A Nanobody Against a Staphylococcal Phosphodiesterase

The target is glycerophosphoryl diester phosphodiesterase from Staphylococcus.

Target sequence: MKRVIGVGILSSILLSGCAPDMLNKKYLNIAHRGASGSTPEHTFVAYDKAIDLDAHYIEVDLQMTKDNKLIAMHDSKVDRTTDDTGYVKDKDFAQIKKLDAGSWFDKKYKNEKVPELAEILKKYYKKSNFYIETKNPEMYPGMDEKLVEELNNKVLLGKNKLKKVKL

Starting nanobody: DVQLVESGGGLVQPGGSLRLSCAASGDISIIFNTGWYRQAPGKQRELVATINSSGVINYADSVKGRFTISRDNAKNTVYLQMNSLRPEDTAVYYCNAKVRYGRGETYDYWGQGTLVTVSS

This is the structural model for those sequences.
């Protein structure tokens, strides 16, 4: 079975017929085909939709660019969810930001881009908890340190306003 | 279905130039990425250059500054201008087009290949 987004199968949370508020963002992304199937994964529209559906965690899978920017993407290659090919680690962030990250899902999302983690944290830090997973960490020496740096930045720490971050 | 026809290969001396062409026909509206790959004898096929529908270009490090990919949308043709050719550029060059028929499913179309030989 493919590893599911760092899911602990949090047994205390999903029961048959459980109340909507028992579902966190992570369980919504895994348990609800409609939420995960209605917008292109790891885009701002997908995160906005999950919040609109009362999810409490935004689940973010991280890859790292050649110039050490943390971005949201499940695969180590851009091929499946963008209009380009190749590994994230071989591309500068400026190249990644030009890619169409939505049309693979539906052409109406052609303007969706690959978000940077810093952008995600800035946009949602008052609106959601975060579940963050480092995908393929063996490919990215220093990724954990970069992640800690981003979580510790002046905006997030100085305001003490991140809800919860699970790793 | 998509058909790709390459042309422009041949024999050239080191330092010379060639221009490869790849004409696409058929259901071309679903192509989101086009490019060139090459395979030297005994080696694996490798990316040379790609261009997507938004104009984003990638080059292999070994060809940067020497090769230029371009596209003529009116002719549905992608070009590879190869300058300052070296013996290690000798390979069969394949045109590739990537399409999507369903959500998240990429399908590759390949041309038959055109041989480039760089030899004195």
């Amino acid at each position: 079975m493919k590893r599911v987004i760092g899911v602990g199968i949090l047994s205390s949370i999903l029961l048959s017929g459980c109340a909507p508020d028992m579902l966190n963002k992570k369980y919504l992304n895994i348990a609800h085909r409609g939420a995960s199937g209605s917008t292109p994964e790891h885009t701002f529209v997908a995160y906005d939709k999950a919040i609109d559906l009362d999810a409490h965690y935004i689940e973010v899978d991280l890859q790292m660019t050649k110039d050490n920017k943390l971005i949201a993407m499940h695969d180590s290659k851009v091929d499946r969810t963008t209009d380009d090919t190749g590994y994230v680690k071989d591309k500068d962030f400026a190249q990644i930001k030009k890619l169409d990250a939505g049309s693979w899902f539906d052409k109406k999302y052609k303007n969706e881009k690959v978000p940077e983690l810093a952008e995600i944290l800035k946009k949602y830090y008052k609106k959601s908890n975060f579940y963050i997973e480092t995908k393929n960490p063996e490919m990215y020496p220093g990724m954990d340190e970069k992640l800690v740096e981003e979580l510790n930045n002046k905006v997030l720490l100085g305001k003490n306003k991140l809800k919860k971050v699970k790793l | 279905d998509v058909q790709l026809v390459e042309s422009g290969g041949g024999l050239v001396q080191p330092g010379g130039s060639l221009r490869l062409s790849c004409a696409a026909s058929g259901d071309i509206s679903i192509i989101f990425n086009t490019g060139w790959y090459r395979q030297a004898p005994g080696k694996q096929r490798e990316l040379v250059a790609t261009i997507n529908s938004s104009g984003v270009i990638n080059y292999a490090d070994s060809v940067k500054g020497r090769f230029t990919i371009s596209r003529d949308n009116a002719k549905n043709t992608v070009y590879l201008q190869m300058n300052s050719l070296r013996p290690e550029d000798t390979a069969v060059y394949y045109c590739n087009a990537k399409v999507r028929y369903g959500r998240g499913e990429t399908y590759d179309y390949w041309g038959q290949g055109t041989l480039v030989t760089v030899s004195s």

The site is mostly loop, including target D79 to T85 and the aromatic pair W104 and F105, with K98 on a helix. Numbering is sequential along each chain, without an antibody scheme, and every substitution is in the binder. All structures and effects on binding here are a model's presumably sensible guesses, and none has been measured.

We begin with G104H, in CDR3, where the glycine only grazes target R80 and W104. What does a histidine do here?

Prediction: The variant is a poorer predicted binder, and the model cannot place it reliably. The ring may crowd the loop, or the backbone may need glycine's flexibility.

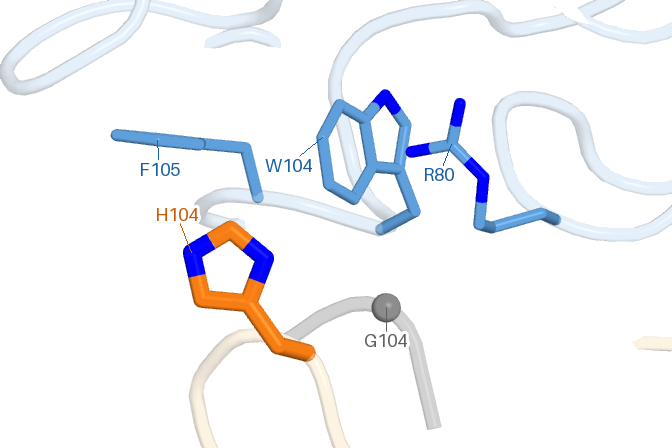
G104H near target R80, W104 and F105, with the old side chain gray, the new one orange and target residues blue. In every panel, a dashed line is a polar contact in that particular model; the text goes by what most predictions agree on, which may be fewer bonds.

Binder R100 hydrogen-bonds to the backbone of target D79, R80 and T82 and lies against W104. How does R100Y/G104Y fare, changing it along with that same glycine?

Prediction: It falls far behind in the prediction, with no dependable pose. Tyrosine probably cannot reproduce arginine's spread of hydrogen bonds, though bulk at 104 may also hurt.

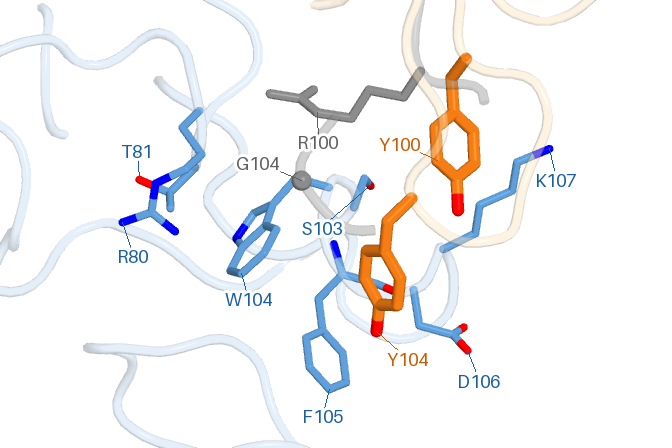
R100Y/G104Y laid onto the earlier pose, near target R80, T81, W104 and F105.

In CDR1, N33 hydrogen-bonds to the backbone of target D83. What happens when N33Q lengthens the side chain by one carbon?

Prediction: The variant is superior by the score and becomes the current lead. Q33 bonds to target D84 and T85, plausibly thanks to its longer reach. Elsewhere, binder S53 gains a hydrogen bond to target D83, while binder R103 loses one to the backbone of target G37.

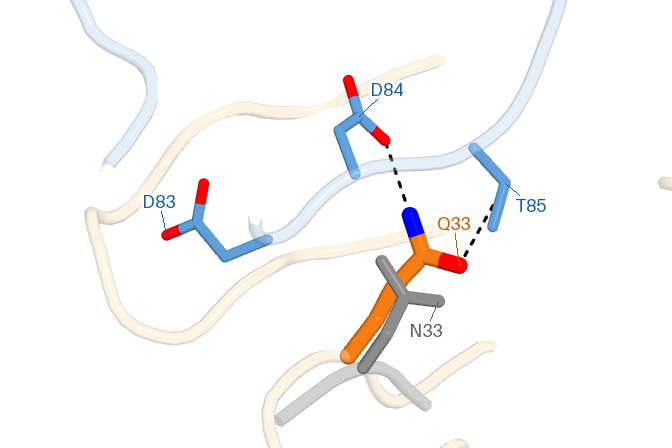
N33Q beside target D83, D84 and T85.

Next door, F32 rests against target D83. What should we expect from F32K, which puts a positive charge near that acid?

Prediction: It is a much poorer predicted binder, with an uncertain pose. The ring's shape, against the target or within CDR1, seems to matter more than a possible charge pair.

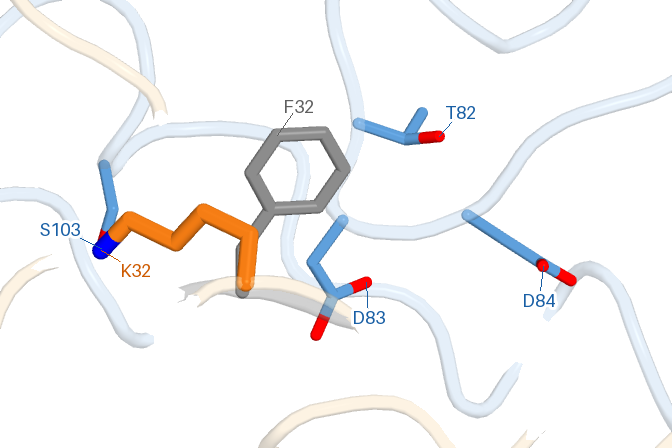
F32K laid onto the earlier pose, near target T82, D83 and D84.

F32I/S54P changes that ring again, together with a CDR2 serine that hydrogen-bonds to target D83. What is the effect?

Prediction: This pair is far inferior by the score and finds no convincing placement. Isoleucine lacks the flat ring, and proline has neither a hydroxyl nor a backbone NH to donate. Either loss could be responsible.

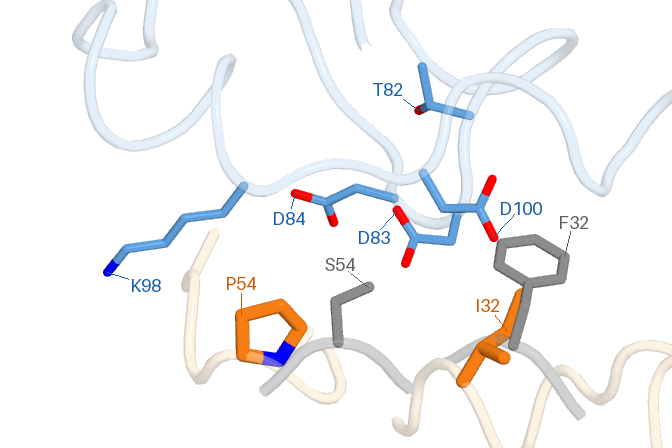
F32I/S54P near target T82, D83, D84 and K98.

Now take S54P/R100Q, replacing the serine bonded to target D83 and the arginine that holds the target backbone beside W104. Where does it land?

Prediction: It comes out behind in the prediction, its position unresolved. Glutamine is shorter than arginine and uncharged, so it may grip less well, but its effect cannot be separated from the proline's.

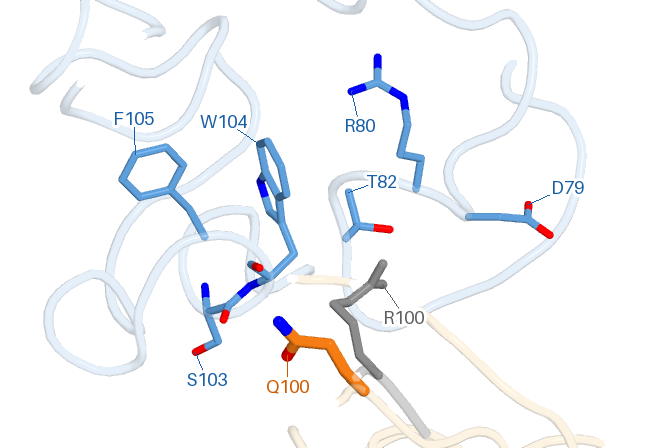
R100Q laid onto the earlier pose, near target D79, R80, T82 and W104.

V56 in CDR2 nestles against target K98 and L99, while R103 in CDR3 leans on target F105 and bonds to its backbone. What do the rings of V56F/R103F do?

Prediction: They give a far poorer predicted binder, without a trustworthy pose. Phenylalanine may be too large at 56, and at 103 it has no side-chain hydrogen-bond donor.

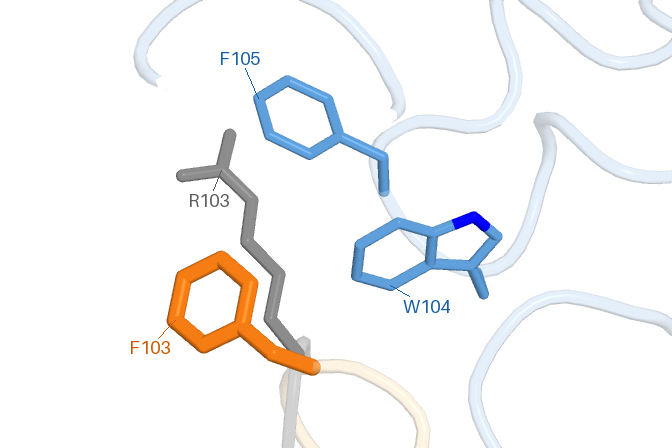
R103F beside target W104 and F105.

What about smaller residues at those same contacts with target K98, L99 and F105, as in V56S/R103G?

Prediction: The variant trails far behind in the prediction and docks unreliably. Both substitutions remove packing surface, a likely cost, though their shares are unknown.

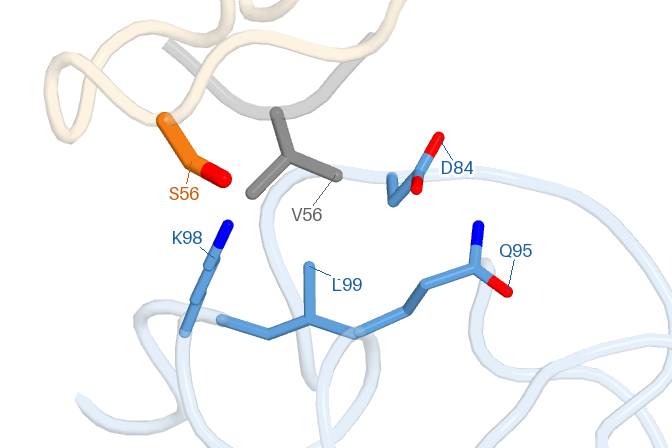
V56S near target D84, Q95, K98 and L99.

N52 in CDR2 sits against target D83, bonding to its side chain and backbone, and G102 in CDR3 just brushes target W104. How does N52D/G102Y compare with the current lead?

Prediction: It is much inferior by the score, and no clear pose emerges. An aspartate facing D83 would be expected to repel it, and tyrosine may also disturb CDR3.

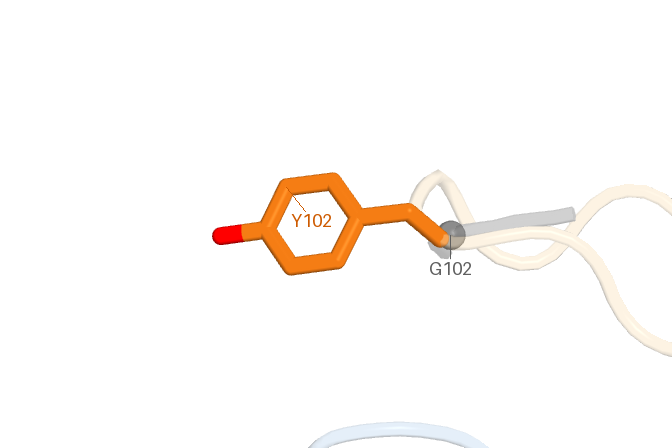
G102Y laid onto the earlier pose, with no target residue near enough to draw.

Consider Q33A/R103E, which changes the glutamine bonded to target D84 and T85 and the arginine on target F105. What follows?

Prediction: The result is a much poorer predicted binder whose placement is doubtful. Alanine cannot make the glutamine's hydrogen bonds, and glutamate reverses the charge at 103. Both could contribute.

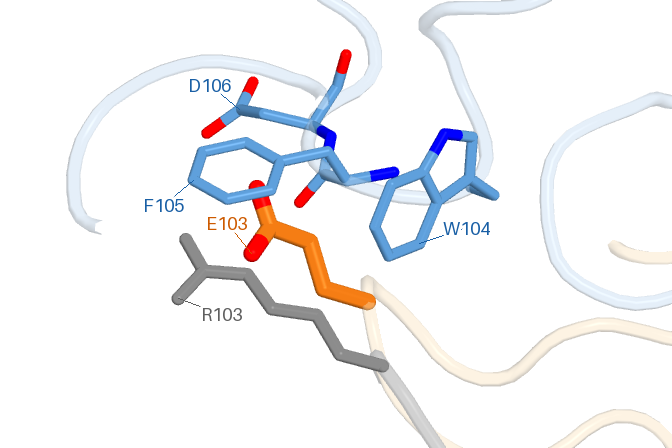
R103E laid onto the earlier pose, near target W104, F105 and D106.

G102V alone alters the glycine that skims target W104. Does a valine change anything?

Prediction: It comes out behind in the prediction. V102 makes no consistent contact with the target, so contacts explain little. As perhaps with tyrosine, a side chain here may restrict the loop's shape.

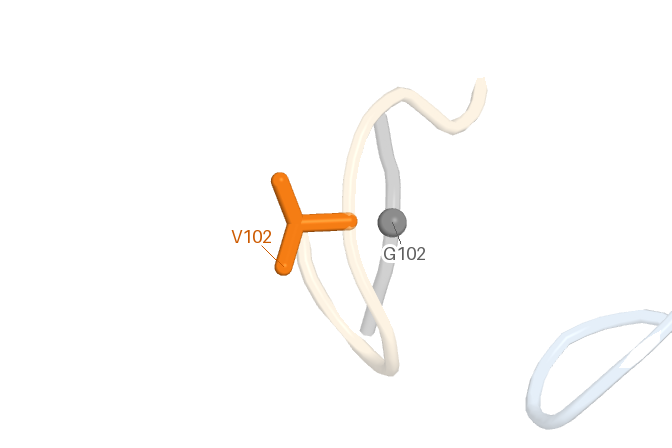
G102V, with no target residue near enough to draw.

And R103L alone, which puts a hydrophobic side chain where arginine meets the ring and backbone of target F105?

Prediction: By the score it is far inferior, with no settled pose. This substitution isolates position 103 and suggests that hydrophobic contact is not enough. Arginine's length and charged tip probably matter, which fits the phenylalanine, glycine and glutamate variants too.

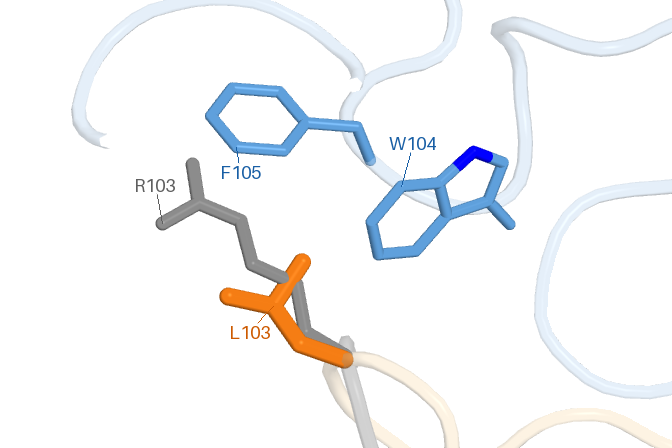
R103L beside target W104 and F105.

I30 in CDR1 has no lasting contact with the target, whereas N52 packs against and bonds to target D83. What does I30D/N52S bring?

Prediction: It is a better predicted binder and takes over as the current lead, retaining Q33. D30 forms a salt bridge with target K107. S52 still touches and hydrogen-bonds to D83, giving up the bond to its backbone, while the backbone of binder S54 gains a bond to D83. The charge pair may help, as may a smaller neutral residue at 52, but neither is tested alone.

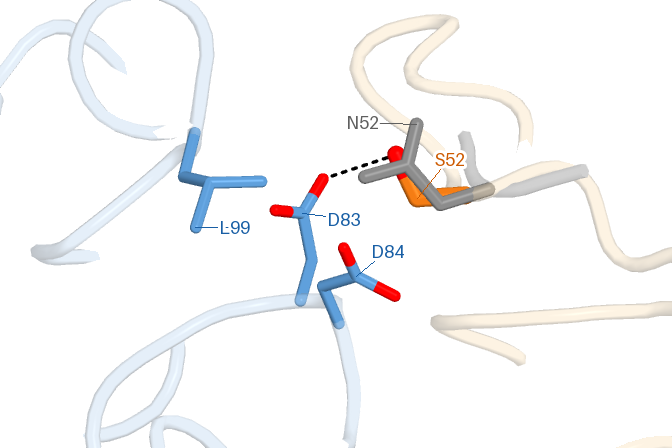
N52S near target D83, D84 and L99.

In this lead, R100 bonds to the backbone of target D79 and T82 and rests on W104, and R103 still engages target F105. How does R100E/R103V do?

Prediction: It ends up far behind in the prediction and cannot be positioned with confidence. Glutamate cannot donate hydrogen bonds to backbone carbonyls, and valine presumably shares leucine's shortcomings at 103.

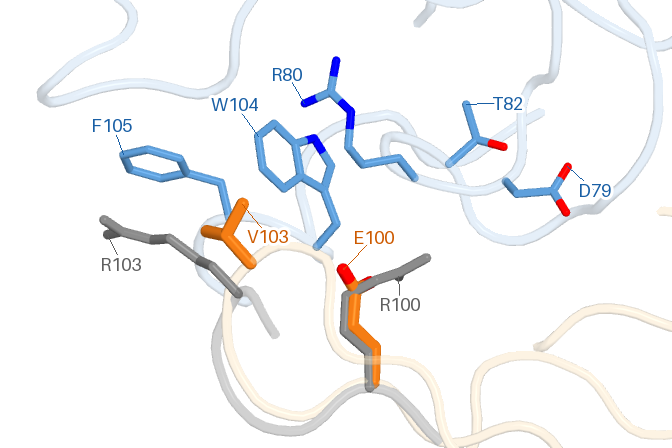
R100E/R103V laid onto the earlier pose, near target D79, R80, T82, W104 and F105.

Q33 now bonds only to target D84, which T50 in CDR2 lightly touches. What comes of Q33N/T50N, restoring the original residue at 33?

Prediction: The variant is superior by the score and becomes the current lead. N33 bonds to the backbone of target D83 again, N50 bonds to target T85, and binder R100 regains its bond to the backbone of target R80. Glutamine's advantage in round three may have depended on its surroundings, since N50 now serves T85, but this round does not separate the two substitutions.

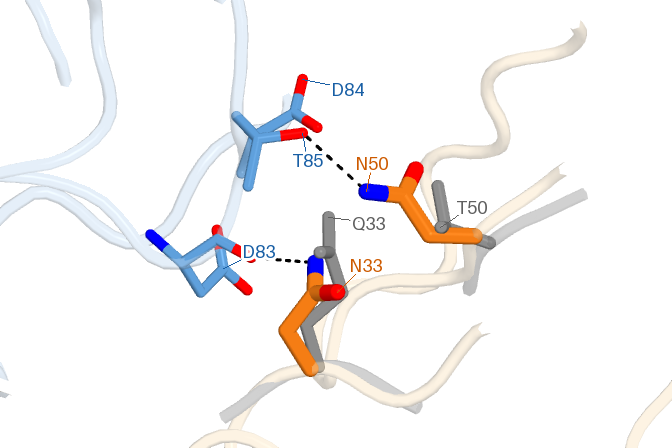
Q33N/T50N beside target D83, D84 and T85.

That variant is the best overall. It differs from the start by I30D/T50N/N52S and is a far better predicted binder, although the modelled interface is only moderately certain.

Final nanobody: DVQLVESGGGLVQPGGSLRLSCAASGDISDIFNTGWYRQAPGKQRELVANISSSGVINYADSVKGRFTISRDNAKNTVYLQMNSLRPEDTAVYYCNAKVRYGRGETYDYWGQGTLVTVSS

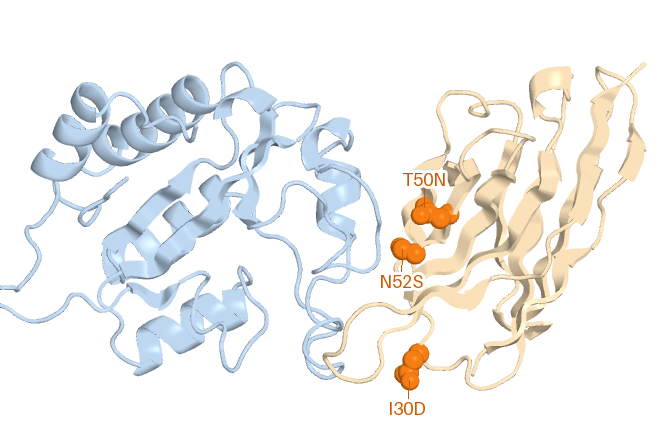
The whole final complex, with the target pale blue, the binder pale orange and side chains that differ from the start as orange spheres.

So what does this target want? The predictions favor small, neutral, polar side chains around its D83 to T85 loop. Binder N33, S53 and S54 hydrogen-bond to D83, with S52 and the F32 ring packed against it. Binder N50 bonds to target T85, on which binder K98 rests, and binder N58 bonds to target D84 and K91. At the edges, the favored design sets an acid at 30 against target K107 and a compact valine at 56 against target K98 and L99.

In CDR3, the predictions favor arginine at 100, for the target backbone at D79, R80 and T82 and the W104 ring, and arginine at 103, for target F105. They argue against replacing either arginine or F32, and against adding side chains at binder G102 or G104. An acid at 52, proline at 54 and a resized residue at 56 also look best avoided, though these appear only in paired substitutions.